Designing a minibinder for a FeoA domain

The target is the FeoA domain-containing protein from Bowdeniella nasicola.

Target sequence: MTLAQLIAAAPRRGLHRRLPAGSLRITDIDVVPAARLRVREMGLRVGQVIRIAQRGAFGGLVLAIGTSRVAIDRATAQHISVEEIQP

Starting binder sequence: QFFKFSADGIAIFISDDDGKFKPGENVPEKDVKKRVEELKKKYSKGIIYVYDAKNDKLEEFPIKPQ

A model of the two together, with the target as the first chain:
Amino acid sequence: MTLAQLIAAAPRRGLHRRLPAGSLRITDIDVVPAARLRVREMGLRVGQVIRIAQRGAFGGLVLAIGTSRVAIDRATAQHISVEEIQP
Amino acid sequence: QFFKFSADGIAIFISDDDGKFKPGENVPEKDVKKRVEELKKKYSKGIIYVYDAKNDKLEEFPIKPQ
């Protein structure tokens, strides 16, 4: 499931289900070759554990990756797949 | 678009109506209010995001046409 799909699954009626509070693991990153090095330098790689810190309007996100934060827009969120880490 | 910043700073960035980010910037806390007002004058539409990483707090300031 992509990050964009995870956000879009939040109900439209403002059924305010908090975004997953737990950790997510990146399972796939589908970006153009020109962006791959930059994405990896930001800590976005397959197997990386992340958390959604904040959700913005229009589908943007702030991700927590260790001690760093990465803001991504909706277009970028469509290309990063994650899974929830089960206890 | 994406922009990396530290977990103890304040970042300001803008999205347009399609959710596309413009490049963000780190802003000292003392300058945040001034910078937000400058950005409201520079852009006629969109949303200004102010993210306080230390407190994990996101504020949104919609930009309205005059």

All structures here are computer predictions, and each effect is computed from the modelled interface rather than measured.

Problem: What does Gln1Glu do at the binder's N-terminus?

Solution: The ranking hardly moves, so the starting design stays. Both residues hydrogen-bond to target Asp73 and Thr76 through the backbone, which may explain why the added charge matters little.

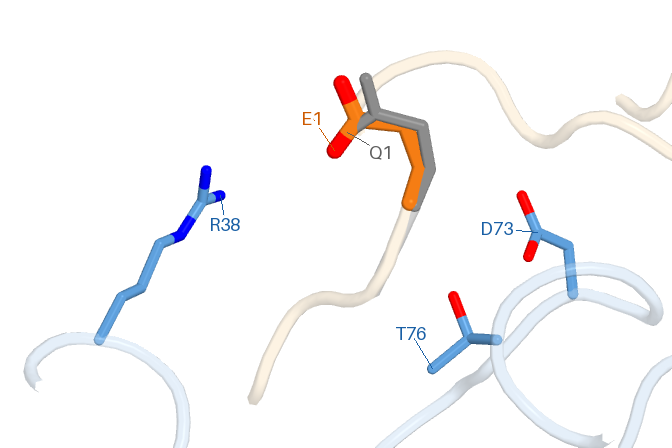
Gln1Glu near Arg38, Asp73 and Thr76, with the old side chain gray, the new one orange and target residues blue. Here and below, any dashes link polar atoms that lie close in one sampled model; the text follows the consensus of the predictions, so the two can differ.

Problem: How does Phe5Ile, just after the binder's first strand, fare?

Solution: It ranks higher and is carried forward. Phenylalanine lay against target Arg69. Isoleucine keeps that contact and the backbone hydrogen bond while adding Val62 and Ala71, so its compact, branched shape probably fits these small nonpolar residues better.

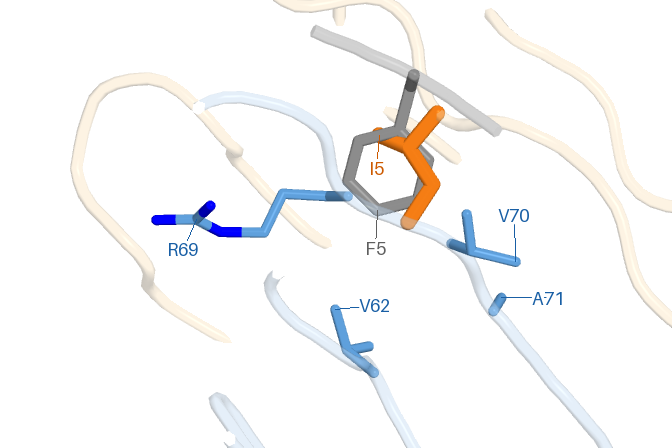
Phe5Ile with target Val62, Arg69, Val70 and Ala71.

Problem: What follows from Gln1Ser + Phe2Leu + Leu58Met?

Solution: The predicted effect is positive, and all three are kept. Binder Ser1 adds a hydrogen bond to target Asp73. Leu2 trades packing against target Arg38 for Val70, retaining Val39, Met42 and Ile72. Met58, like leucine, rests on target Gln54. No one substitution can take the credit.

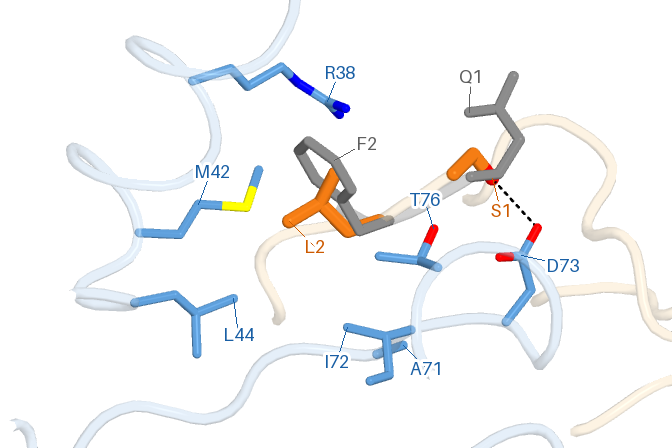
Phe2Leu and Gln1Ser with target Arg38, Met42, Ile72, Asp73 and nearby residues.

Problem: In this new setting, what does Ile5Phe do?

Solution: The variant ranks far lower, so isoleucine stays. The ring loses target Val62 and Ala71, and new contacts from binder Lys4 and Ala7 do not compensate. This supports the idea that shape matters more than bulk here.

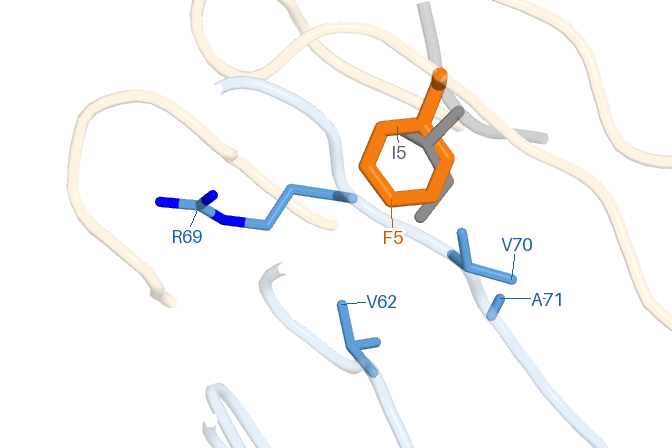
Ile5Phe with target Val62, Arg69, Val70 and Ala71.

Problem: What about Phe13Ser in the binder's second strand?

Solution: Its predicted effect is negative, and it is dropped. Phenylalanine covered target Ala71, whereas serine makes no lasting contact. A small polar group probably leaves this nonpolar spot poorly buried.

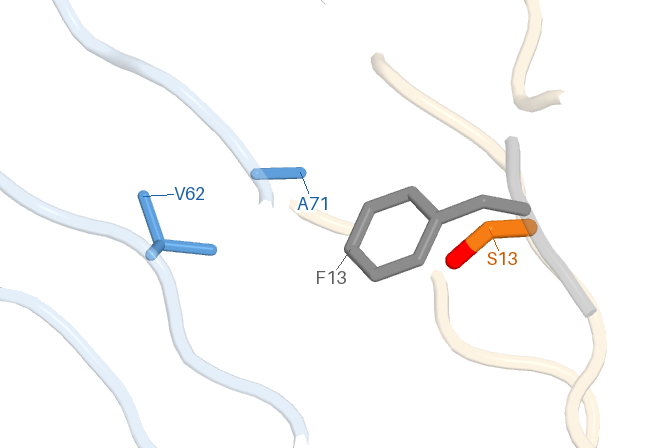
Phe13Ser with target Val62 and Ala71.

Problem: How does Phe21Leu + Lys57Pro + Glu60His compare with the best design so far?

Solution: It ranks much lower and is discarded. Binder Leu21 still meets target Ala71, Ile72 and Asp73 but no longer reaches Gly60. His60 loses glutamate's hydrogen bond to the target's Ala57 backbone. Pro57 only grazes the target, as lysine did, but could disturb the binder's fifth strand. Any of these may contribute.

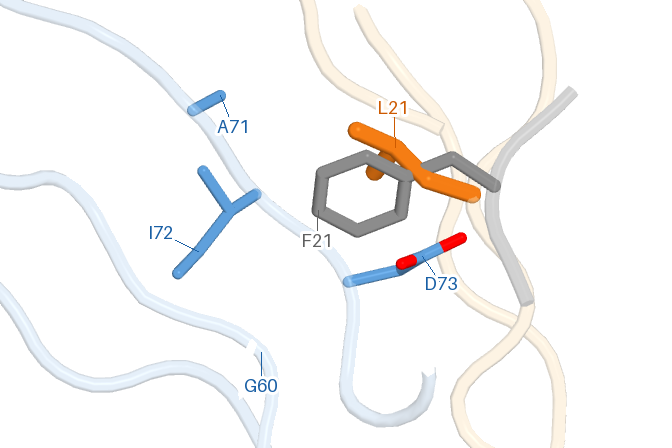
Phe21Leu with target Gly60, Ala71, Ile72 and Asp73.

Problem: What is the effect of Tyr49His in the binder's fourth strand?

Solution: The design ranks higher, and histidine is adopted. Tyrosine lay on target Gly56 and hydrogen-bonded to the backbone of Ala57 and Phe58. Histidine gives up those bonds in this model but nestles against both Gly56 and Ala57, while binder Asp17 gains contact with Phe58. The smaller ring may let the surfaces settle closer.

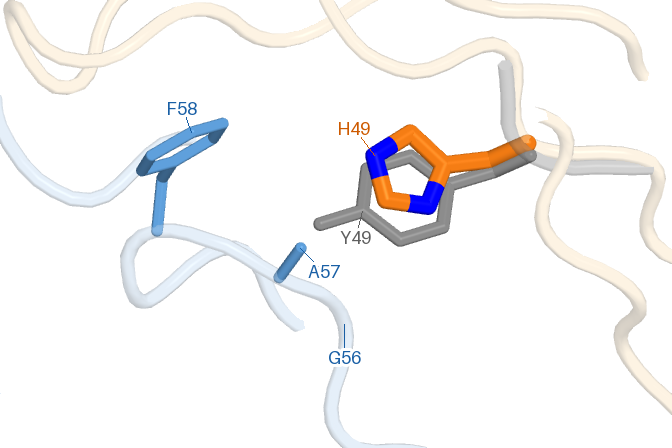
Tyr49His with target Gly56, Ala57 and Phe58.

Problem: Where does Ser1Thr + Lys4Arg + Lys57Tyr rank?

Solution: It ranks lower, and none is kept. Binder Thr1 replaces serine's extra hydrogen bond to target Asp73 with packing. Arg4 gains a hydrogen bond to the target's Glu41 backbone and leans on Met42, while Tyr57 remains peripheral. The lost bond may matter, but the contacts give no clear explanation.

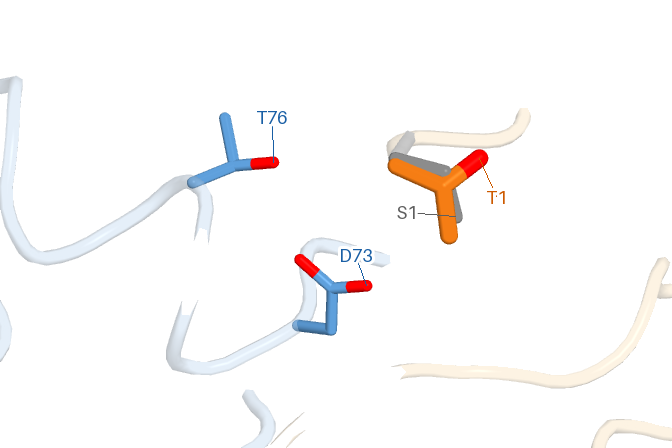
Ser1Thr with target Asp73 and Thr76.

Problem: What happens with Ile47Val in the binder's fourth strand?

Solution: The predicted effect is neutral, and isoleucine remains. The shorter side chain touches target Ala57 instead of Phe58, apparently an even exchange of nonpolar contacts.

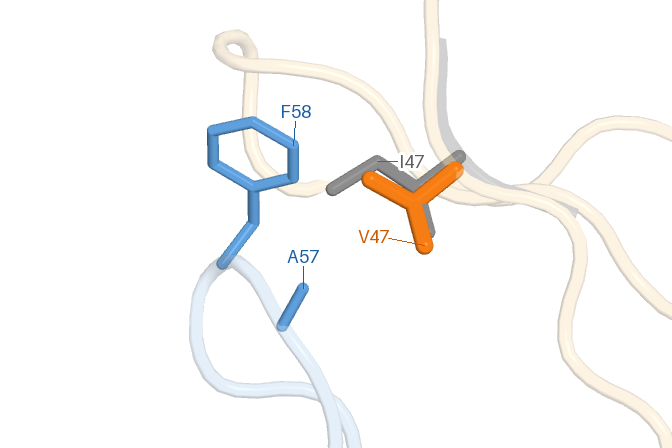
Ile47Val with target Ala57 and Phe58.

Problem: How does the binder respond to Ser15Leu + Asp17Glu?

Solution: It ranks about level, so neither is retained. Binder Leu15 reaches target Asp73, where serine only skimmed Ala57 and Phe58, and Glu17 keeps aspartate's contact with Phe58. Binder Ser1 loses its extra bond to Asp73, so gains and losses may cancel.

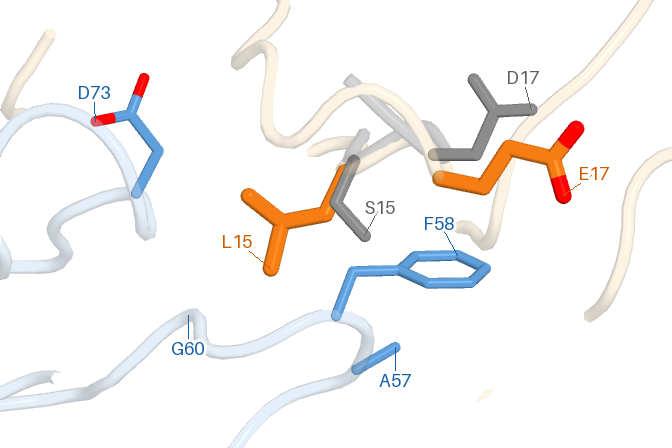
Ser15Leu and Asp17Glu with target Ala57, Phe58, Gly60 and Asp73.

Problem: What does Leu2Met + Asp16Met bring?

Solution: The predicted effect is positive, and both are carried forward. Flexible binder Met2 reaches target Leu44, giving up packing against Arg38 and Val70 while keeping Val39, Met42 and Ile72. Met16 scarcely meets target Phe58, like aspartate before it, but neighboring Ser15 now touches target Ala57 and hydrogen-bonds to its backbone. This variant alone cannot separate the two effects.

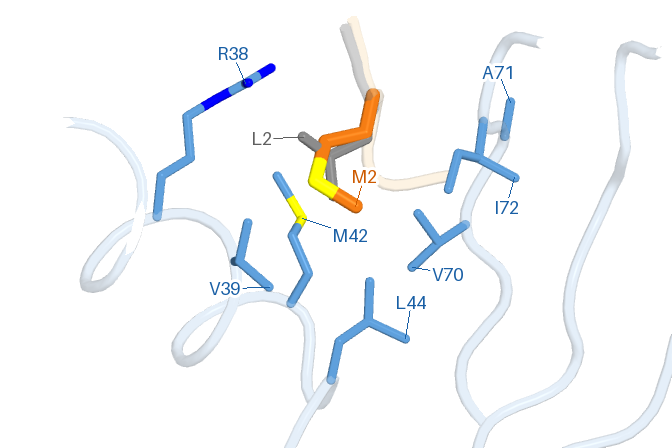
Leu2Met with target Val39, Met42, Leu44, Ile72 and nearby residues.

Problem: How does Ile5Asp + His49Tyr fare?

Solution: It ranks far lower and is set aside. Binder Asp5 hydrogen-bonds to the target's Arg69 backbone but loses Val62, Val70 and Ala71. Tyr49 keeps a bond to the target's Ala57 backbone, with its packing shifted to Gly56. A charge on the nonpolar patch is probably costly, though undoing the earlier histidine gain may also count.

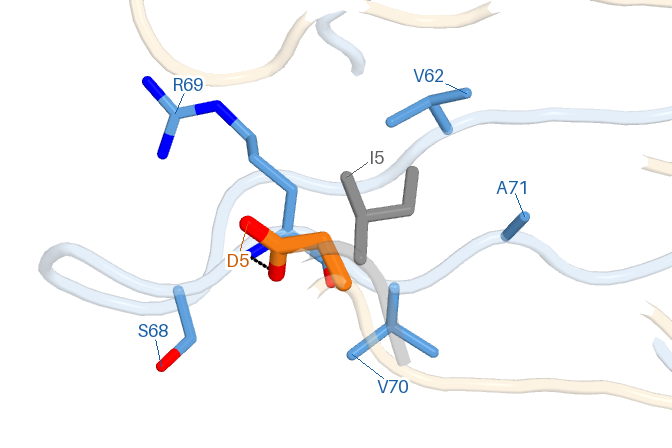
Ile5Asp with target Val62, Ser68, Arg69, Val70 and Ala71.

Problem: What does Met16Asp do on its own?

Solution: The variant ranks lower, so methionine stays. Neither residue does more than brush target Phe58, so direct contacts do not explain the result. Binder Ser15 loses its hold on target Ala57, suggesting that Met16 helps indirectly, perhaps by shaping its loop.

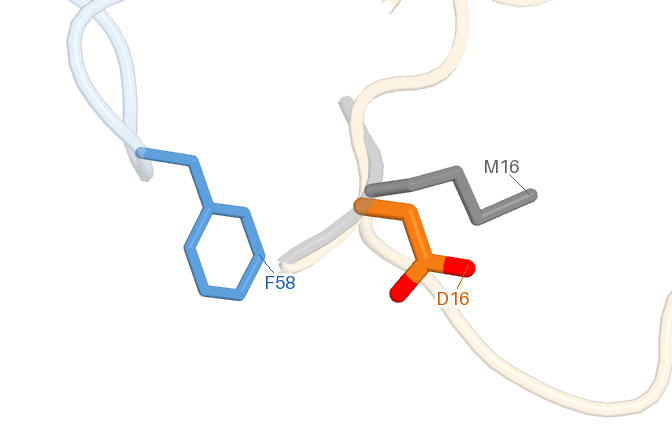
Met16Asp with target Phe58.

Problem: What comes of Glu60Ala in the binder's fifth strand?

Solution: The ranking is essentially unchanged, and glutamate stays. By now it only skirts target Arg55, Gly56 and Ala57, so alanine, which makes no stable contact, probably has little to lose.

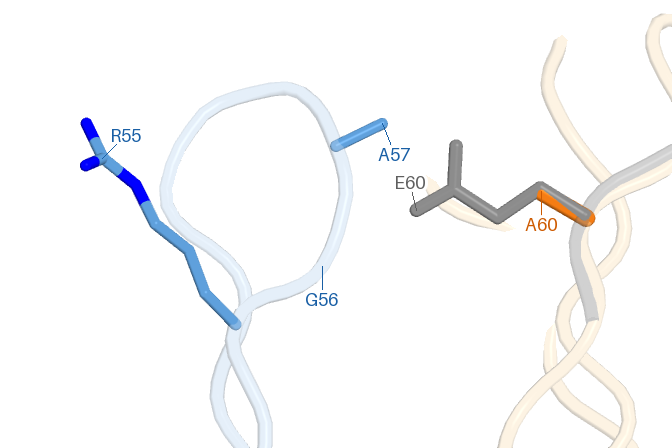
Glu60Ala with target Arg55, Gly56 and Ala57.

Problem: How does Met2Leu + Asp17Glu compare?

Solution: There is no clear predicted effect, and the pair is not adopted. Binder Leu2 swaps target Leu44 for Val70 and loses the backbone hydrogen bond to Arg38, while Glu17 still lies on target Phe58. Either flexible methionine or branched leucine seems to suit position 2, which hints that Met16 supplied much of the earlier gain.

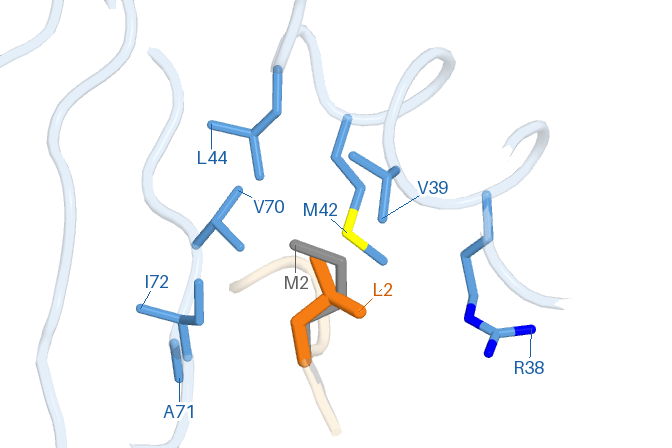
Met2Leu with target Val39, Met42, Leu44, Val70, Ile72 and nearby residues.

Problem: What does Ala53Pro do in a binder loop?

Solution: It ranks about the same, so alanine remains. Both residues sit at the fringe of target Arg69. Binder Asp56 gains salt bridges to target Arg51 and Arg69, but Ile5 loses target Val70, and no net benefit emerges.

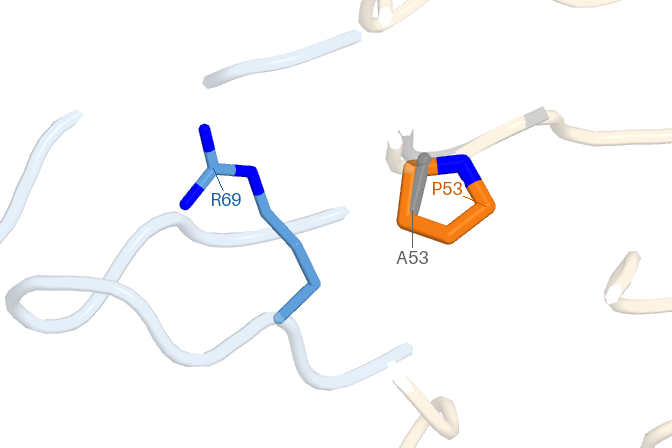
Ala53Pro with target Arg69.

Problem: With Met2 and Met16 now present, what does Ile47Val do?

Solution: The predicted effect is again neutral, and isoleucine stays. Valine keeps target Ala57 and loses Phe58, suggesting that this position's reach to the ring is dispensable.

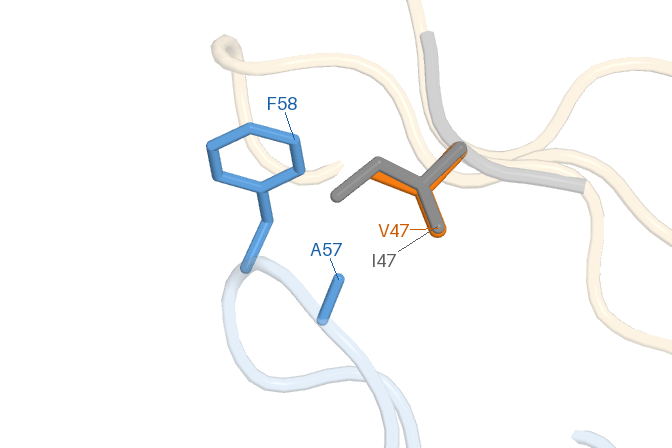
Ile47Val in the updated binder, with target Ala57 and Phe58.

Problem: What is the effect of Asp18Asn in a binder loop?

Solution: The ranking holds steady, and aspartate is retained. Both residues make only glancing contact with target Arg74, so the negative charge probably contributes little.

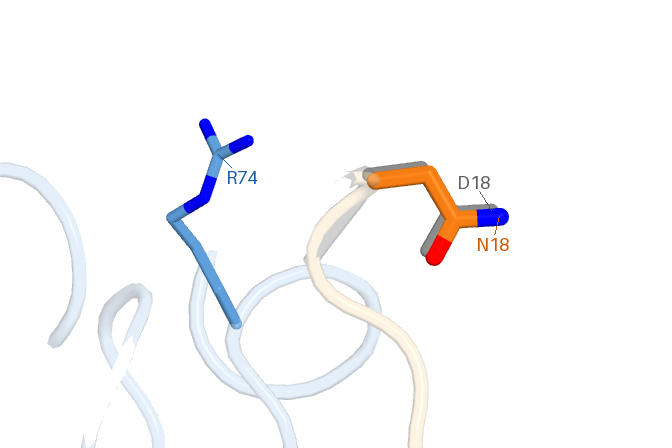
Asp18Asn with target Arg74.

The best design overall carries Gln1Ser + Phe2Met + Phe5Ile + Asp16Met + Tyr49His + Leu58Met. It ranks far higher than the start, and its interface is predicted with confidence.

Final binder sequence: SMFKISADGIAIFISMDDGKFKPGENVPEKDVKKRVEELKKKYSKGIIHVYDAKNDKMEEFPIKPQ

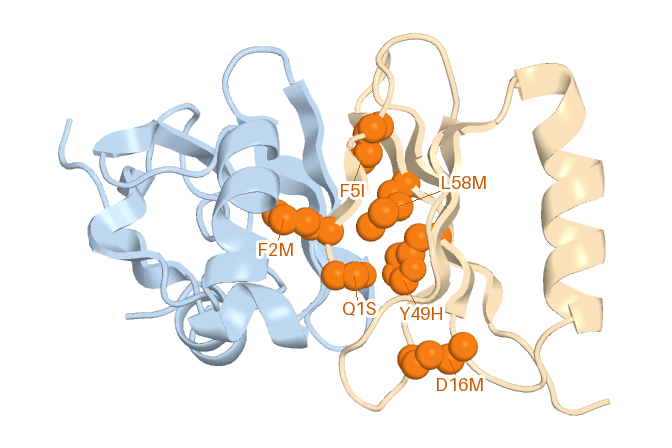
The whole final complex, with the target pale blue, the binder pale orange and side chains that differ from the start as orange spheres.

The predictions favor a binder whose first five residues run along the target from Asp73 to Arg69, held by backbone hydrogen bonds, with nonpolar side chains covering the adjoining surface. The clearest preference is at binder position 5, for a branched isoleucine against target Val62, Val70 and Ala71. Methionine or leucine suits position 2, beside target Val39, Met42 and Ile72. Phenylalanine at 13 helps cover target Ala71, as does the one at 21, although the evidence for Phe21 and for Ser1 comes only from combined substitutions.

Around target Gly56 to Phe58, the models prefer histidine to tyrosine at binder position 49, and methionine to aspartate at 16. Binder positions 18, 47, 53 and 60 tolerate the substitutions tried. The predictions argue against phenylalanine and probably aspartate at position 5, and against a small polar residue at 13.